Designing a minibinder against a Methylobacterium transcriptional regulator

A binding site built from a strand and a neighbouring helix poses a mixed chemical problem. On this transcriptional regulator from Methylobacterium, polar backbone groups, nonpolar side chains and charges lie close together, and a binder must compensate for the water it strips from any polar group it covers. All structures and binding outcomes here came from computation, not experiment.

The target sequence: MEKELIRAGRALLGWSQEDLAQHSGVSRQIIARFENGSRQPHSANLQQLVSALRAAGVTEVRRKDGSAGVIASAEALQAARNAGGGSA

The starting 91-residue minibinder: SEARKARIEAAIASIQGAKNLIRDFQKEFAEGKGKPVKVVFPVPDPDGGEPVLYPMLISDESAKDPSFFDRHISALSERENEARAKLAELS

In the starting model, the binder's first strand paired with the target's backbone at Val70 and Ala72. Its first helix lay against target Val61, Arg63 and Ile71, and its second strand reached target Arg7 and Ala8. A script chose substitutions in the binder, and each mutant was compared with the reference, meaning the best design so far.

Val40→Gln, in the first strand, gave a mutant predicted to bind less avidly than the reference. Valine had packed against target Ala8 and Leu12. Glutamine kept Leu12 and the backbone hydrogen bond to target Val70 but lost Ala8, suggesting that a polar amide suited this nonpolar patch poorly.

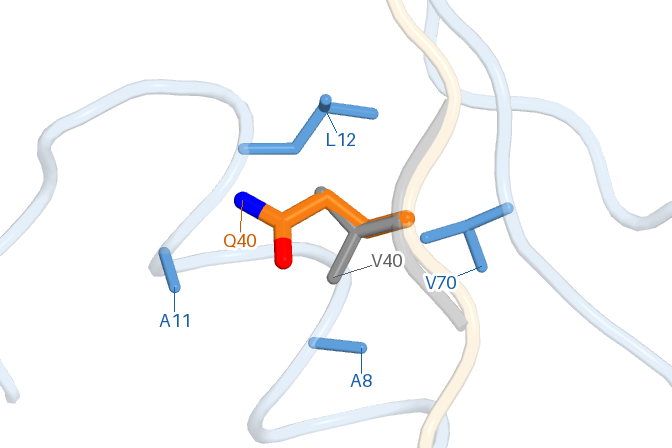
Val40→Gln beside target Ala8, Ala11, Leu12 and Val70, with the old side chain gray, the new one orange and target residues blue. Throughout, dashed lines are the polar contacts of just the one model drawn; a bond that most other predictions lack is treated as absent in the text.

Phe25→Asn, in the first helix, was predicted to make the binder associate far less readily. The phenyl ring had rested on target Ile71, and without it the binder could not be placed reliably. Small, polar asparagine presumably could not replace that hydrophobic cover.

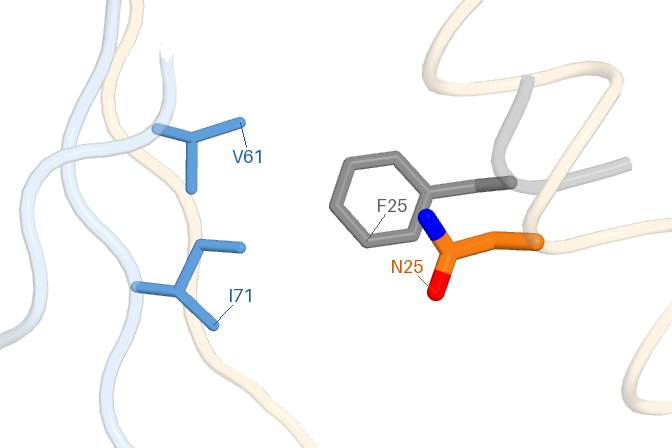
Phe25→Asn with target Val61 and Ile71.

With Glu50→Gly in a loop and Leu53→Asp in the second strand, one would have expected weaker binding than the reference. Position 53 traded packing on target Arg7 and Ala8 for a salt bridge to Arg7, while position 50 lost its marginal contacts. The new charge pair may not have repaid the lost packing, though the glycine could also have contributed.

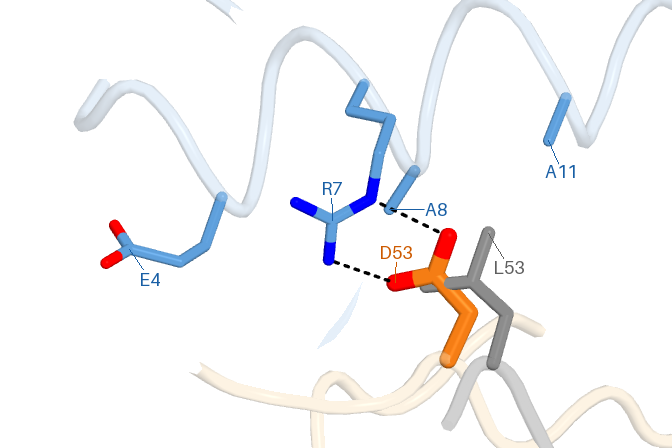
Leu53→Asp among target Glu4, Arg7, Ala8 and Ala11.

Between the reference and the second-strand mutant Val52→Ile, neither emerged as the better predicted binder. Both side chains lacked any lasting contact with the target, so the extra carbon apparently had nothing to act on. Valine stayed.

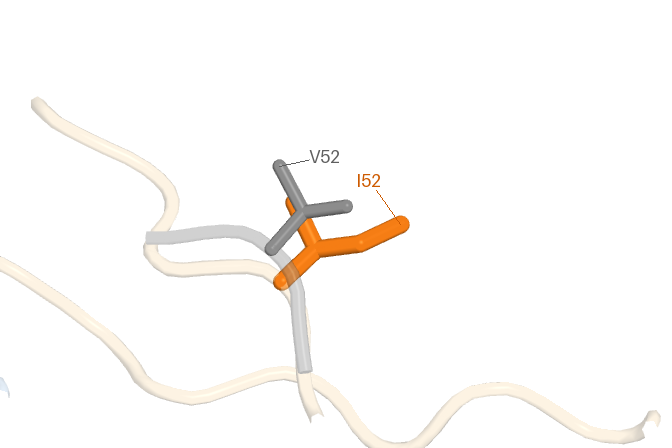
Val52→Ile, with no target residue near enough to draw.

The computed outcome of Lys38→Met, in the first strand, was a loss of binding. Methionine packed against target Leu12 and Leu77 and kept the backbone hydrogen bond to Ala72, just as lysine had. The contacts did not explain the loss, though it hinted that lysine's charged tip mattered.

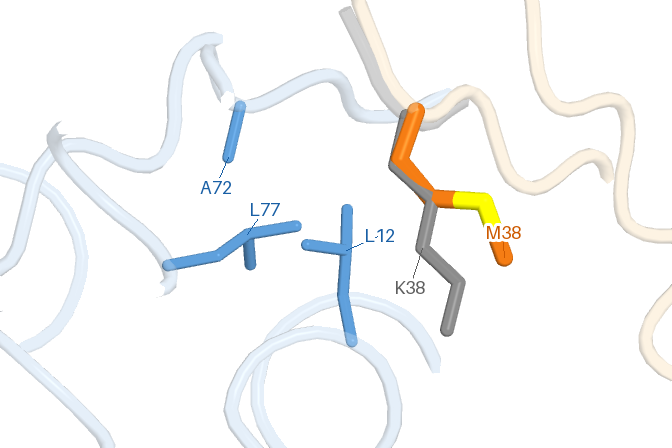
Lys38→Met beside target Leu12, Ala72 and Leu77.

Versus the reference, the first-helix mutant carrying Leu21→Lys and Asp24→Asn was modelled as a much weaker binder. Leucine had touched target Val61, Arg63, Ser67 and Ala68, and aspartate had formed a salt bridge with Arg63. The mutant had no dependable bound arrangement. Adding a positive charge and removing a negative one beside an arginine was a plausible cause, but the two effects could not be separated.

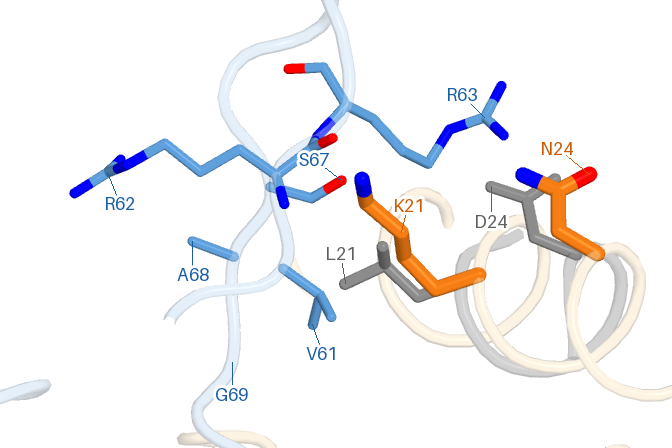
Leu21→Lys and Asp24→Asn, laid onto the earlier design's pose, near target Val61, Arg63, Ser67 and Ala68.

Val37→Tyr in the first strand and Val52→Asp in the second gave a mutant expected to bind about as well as the reference. Position 37 exchanged contact with target Ala72 for Ile71 and Ser73, and the aspartate only grazed target Arg7. Binder Leu21 meanwhile lost target Ser67 and Ala68. Gains and losses may have cancelled, and the starting design remained the reference.

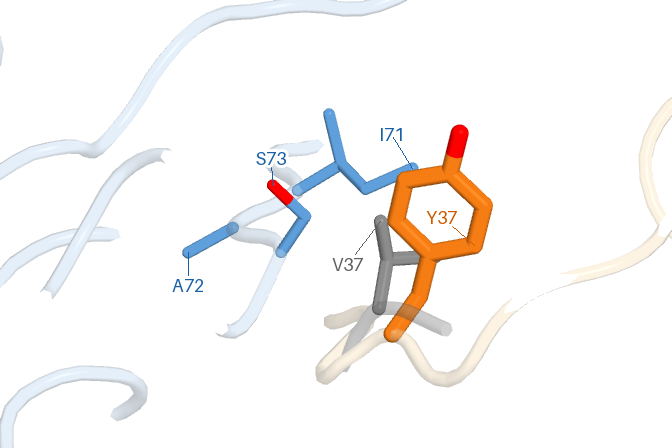
Val37→Tyr alongside target Ile71, Ala72 and Ser73.

Pro42→Val, in the first strand, was predicted to make the binder associate more readily. Proline had packed against target Glu4 and Leu5. Valine kept Glu4 and added a backbone hydrogen bond to target Ala68. Unlike proline, valine has a backbone NH and favors strands, which probably helped extend the pairing. Further along, binder Pro36 gained a backbone bond to target Ala74 and binder Val37 reached Ser73, although the first helix gave up contacts with target Ser67 and some packing on Arg63. This mutant became the reference.

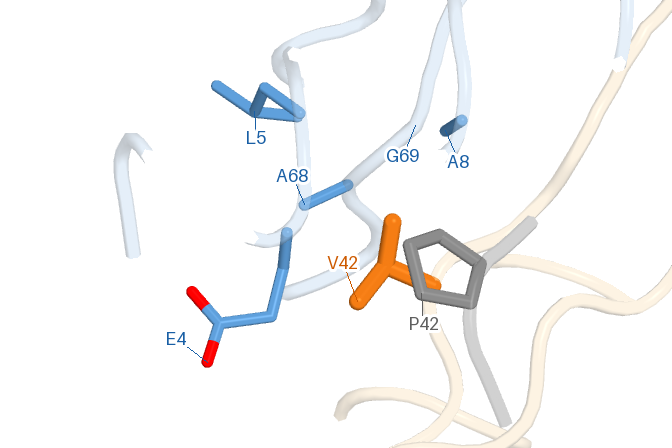
Pro42→Val among target Glu4, Leu5, Ala8, Ala68 and Gly69.

With Leu21→Phe in the first helix and Lys35→Arg in a loop, one would have expected binding about as tight as the reference. Leucine by now packed only on target Arg63, whereas the ring also reached Val61 and Ile71. Neither residue at position 35 steadily engaged the target. The wider contact brought no evident benefit, and the pair was dropped.

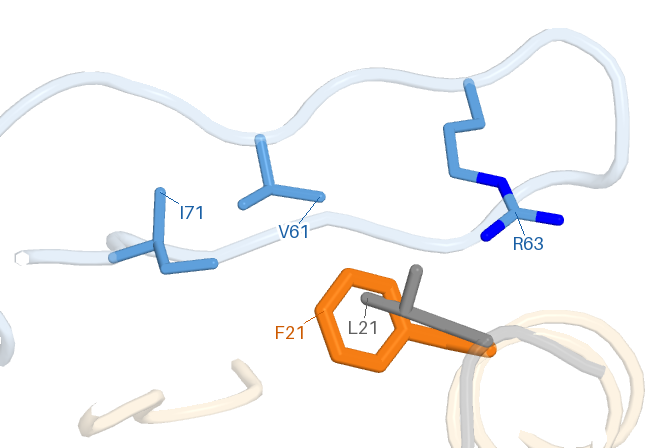
Leu21→Phe with target Val61, Arg63 and Ile71.

Of the reference and the first-strand mutant Val42→Ser, the better predicted binder was the reference, by a wide margin. Valine had packed on target Glu4 and bonded to the Ala68 backbone, but serine left the binder's placement uncertain. Serine also has a backbone NH, so valine's branched, nonpolar side chain probably mattered as well.

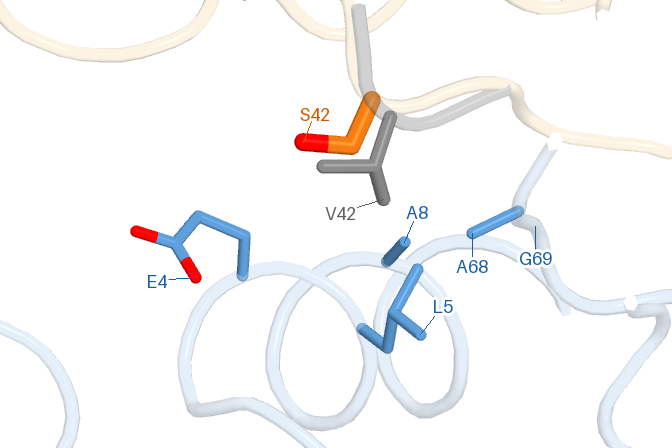
Val42→Ser among target Glu4, Leu5, Ala8, Ala68 and Gly69.

The modelled outcome of Val39→Leu, in the first strand, was no real change in binding. Both side chains lay against target Ile71, which seemed to accept either aliphatic shape. A salt bridge from binder Glu50 to target Arg7 disappeared without apparent net cost. Valine was retained.

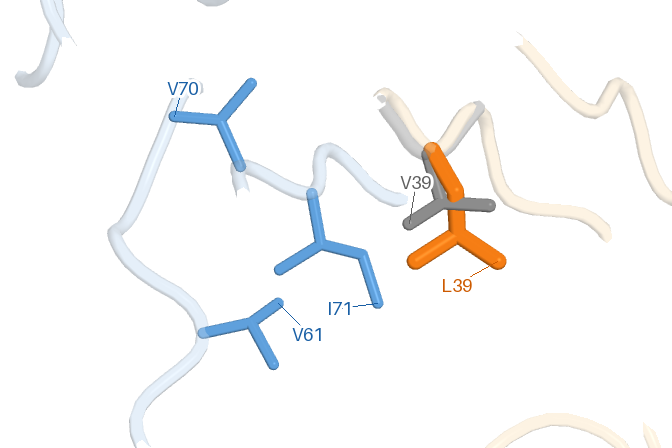
Val39→Leu beside target Val61, Val70 and Ile71.

Against the reference, the mutant with Ser14→Ala in the first helix and Lys38→Phe in the first strand was predicted to be a far weaker binder. Serine had only skimmed target residues Asp65 to Ala68. Lysine had packed on target Leu12, hydrogen-bonded to its backbone and paired with Ala72. No trustworthy complex emerged for the mutant. A phenyl ring cannot donate a hydrogen bond as lysine does, a possible cause that this pair did not isolate.

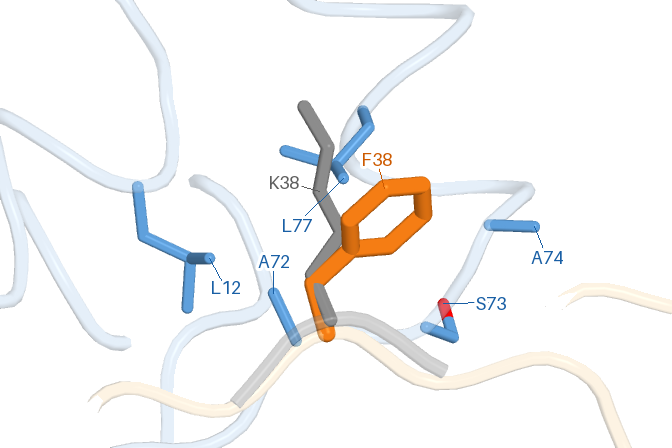
Lys38→Phe near target Leu12, Ala72, Ser73, Ala74 and Leu77.

Lys38→Gly in the first strand and Pro51→Met in a loop gave a mutant expected to bind far less avidly. Glycine kept the backbone bond to target Ala72 but lost the packing and hydrogen bond with Leu12, and binder Val37 lost target Ser73. Methionine touched target Glu4 as proline had. Suspicion therefore fell on the glycine, which may also have loosened the strand.

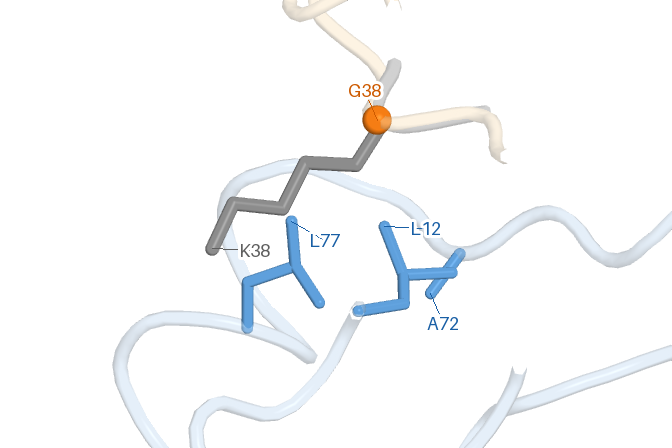
Lys38→Gly with target Leu12, Ala72 and Leu77.

Asp24→Glu in the first helix and Pro51→Asp in a loop were together predicted to make the binder associate more readily. Glutamate preserved the salt bridge to target Arg63, and binder Val42 gained packing on target Gly69. The new aspartate still touched target Glu4, despite bringing like charges together. Glutamate's longer reach may have eased the salt bridge, but neither substitution could be credited alone. Both entered the reference.

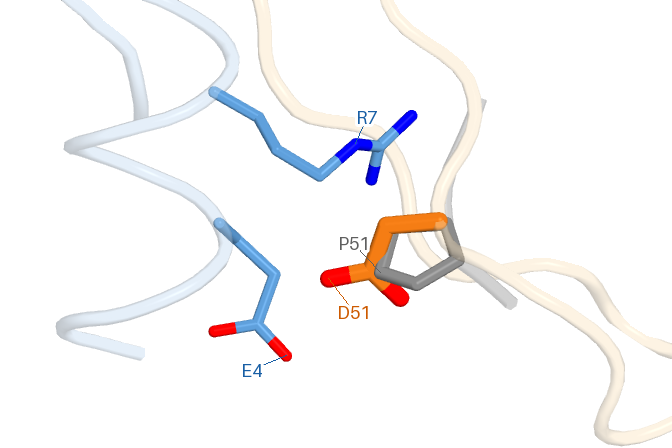
Pro51→Asp beside target Glu4 and Arg7.

With Val37→Lys, in the first strand, one would have expected the mutant to bind more weakly than the reference. Valine had contacted target Ile71 and Ser73. Lysine kept only Ile71, and binder Val40 lost its packing on target Val70, suggesting that the paired strands fitted less snugly.

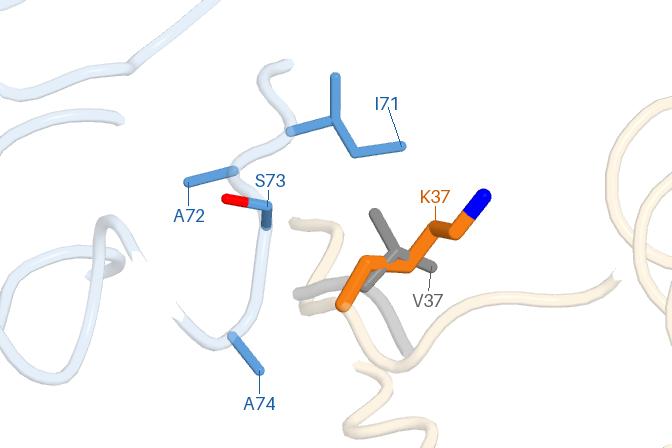
Val37→Lys alongside target Ile71, Ala72, Ser73 and Ala74.

Between the reference and a mutant with Ala13→Tyr in the first helix and Val37→Ser in the first strand, the better predicted binder was the reference. Tyrosine, like alanine, merely brushed target Asp65 and Gly66. Serine kept target Ile71 but lost Ser73, as lysine had. The salt bridge to target Arg63 and packing on Val70 and Gly69 also vanished. The resemblance pointed to position 37 without clearing the tyrosine.

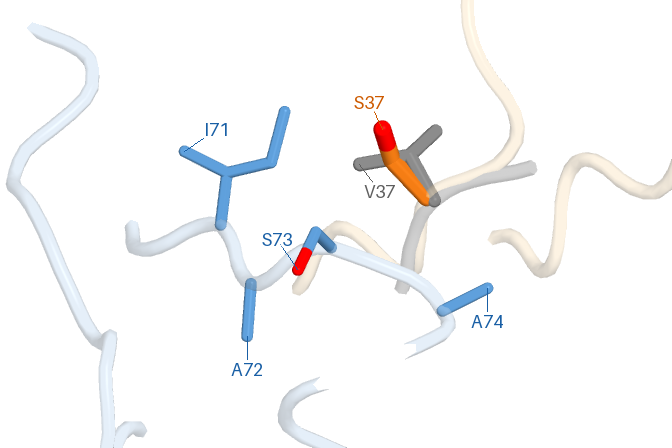
Val37→Ser alongside target Ile71, Ala72, Ser73 and Ala74.

The computed outcome of Leu21→Met in the first helix with Leu57→Gln in the second strand was a gain in binding. Methionine kept leucine's contact with target Arg63 and added Val61, while position 57 made no stable target contact before or after. A flexible nonpolar chain may have fitted better than leucine or the rigid phenylalanine, though an indirect effect of glutamine remained possible. Both were kept.

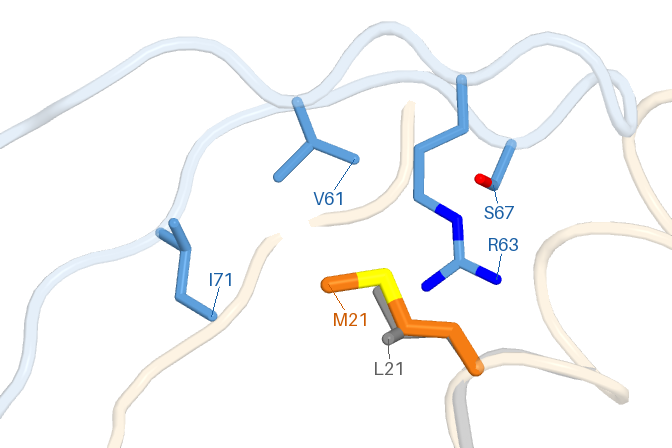
Leu21→Met among target Val61, Arg63, Ser67 and Ile71.

That mutant was the best design overall. It carried Leu21→Met, Asp24→Glu, Pro42→Val, Pro51→Asp and Leu57→Gln, had a confidently modelled interface, and was predicted to bind far better than the start.

Its sequence: SEARKARIEAAIASIQGAKNMIREFQKEFAEGKGKPVKVVFVVPDPDGGEDVLYPMQISDESAKDPSFFDRHISALSERENEARAKLAELS

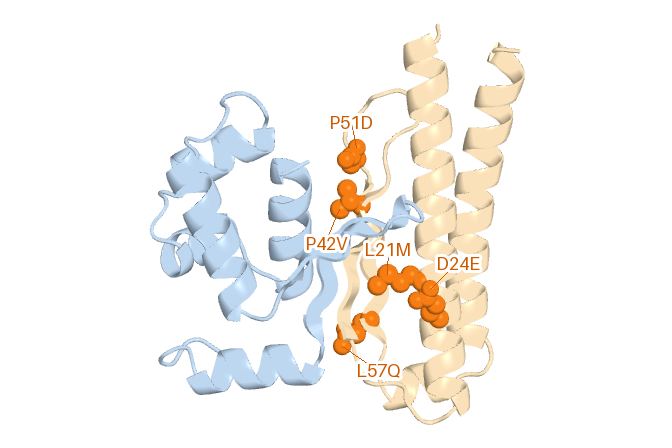
The whole final complex, with the target pale blue, the binder pale orange and side chains that differ from the start as orange spheres.

Above all, the predictions favored a binder strand paired with the target backbone at Ala68, Val70, Ala72 and Ala74. On that strand they favored valine at positions 40 and 42, facing the target helix, and lysine at 38, offering both packing and a hydrogen bond to target Leu12. Position 39 accepted valine or leucine. Position 37 did best with valine, and tyrosine appeared tolerable.

Around the strand, the favored binder had Phe25 over target Ile71, with a flexible nonpolar residue at 21 and an acid at 24 beside target Arg63. It also kept Leu53 against target Arg7 and Ala8. The predictions disfavored the polar replacements tried at binder positions 25, 40 and 42, proline at 42, lysine at 37 and every mutant lacking Lys38. Less certainly, because they came in pairs, serine at 37, aspartate at 53 and a more positive surface facing target Arg63 also looked worth avoiding.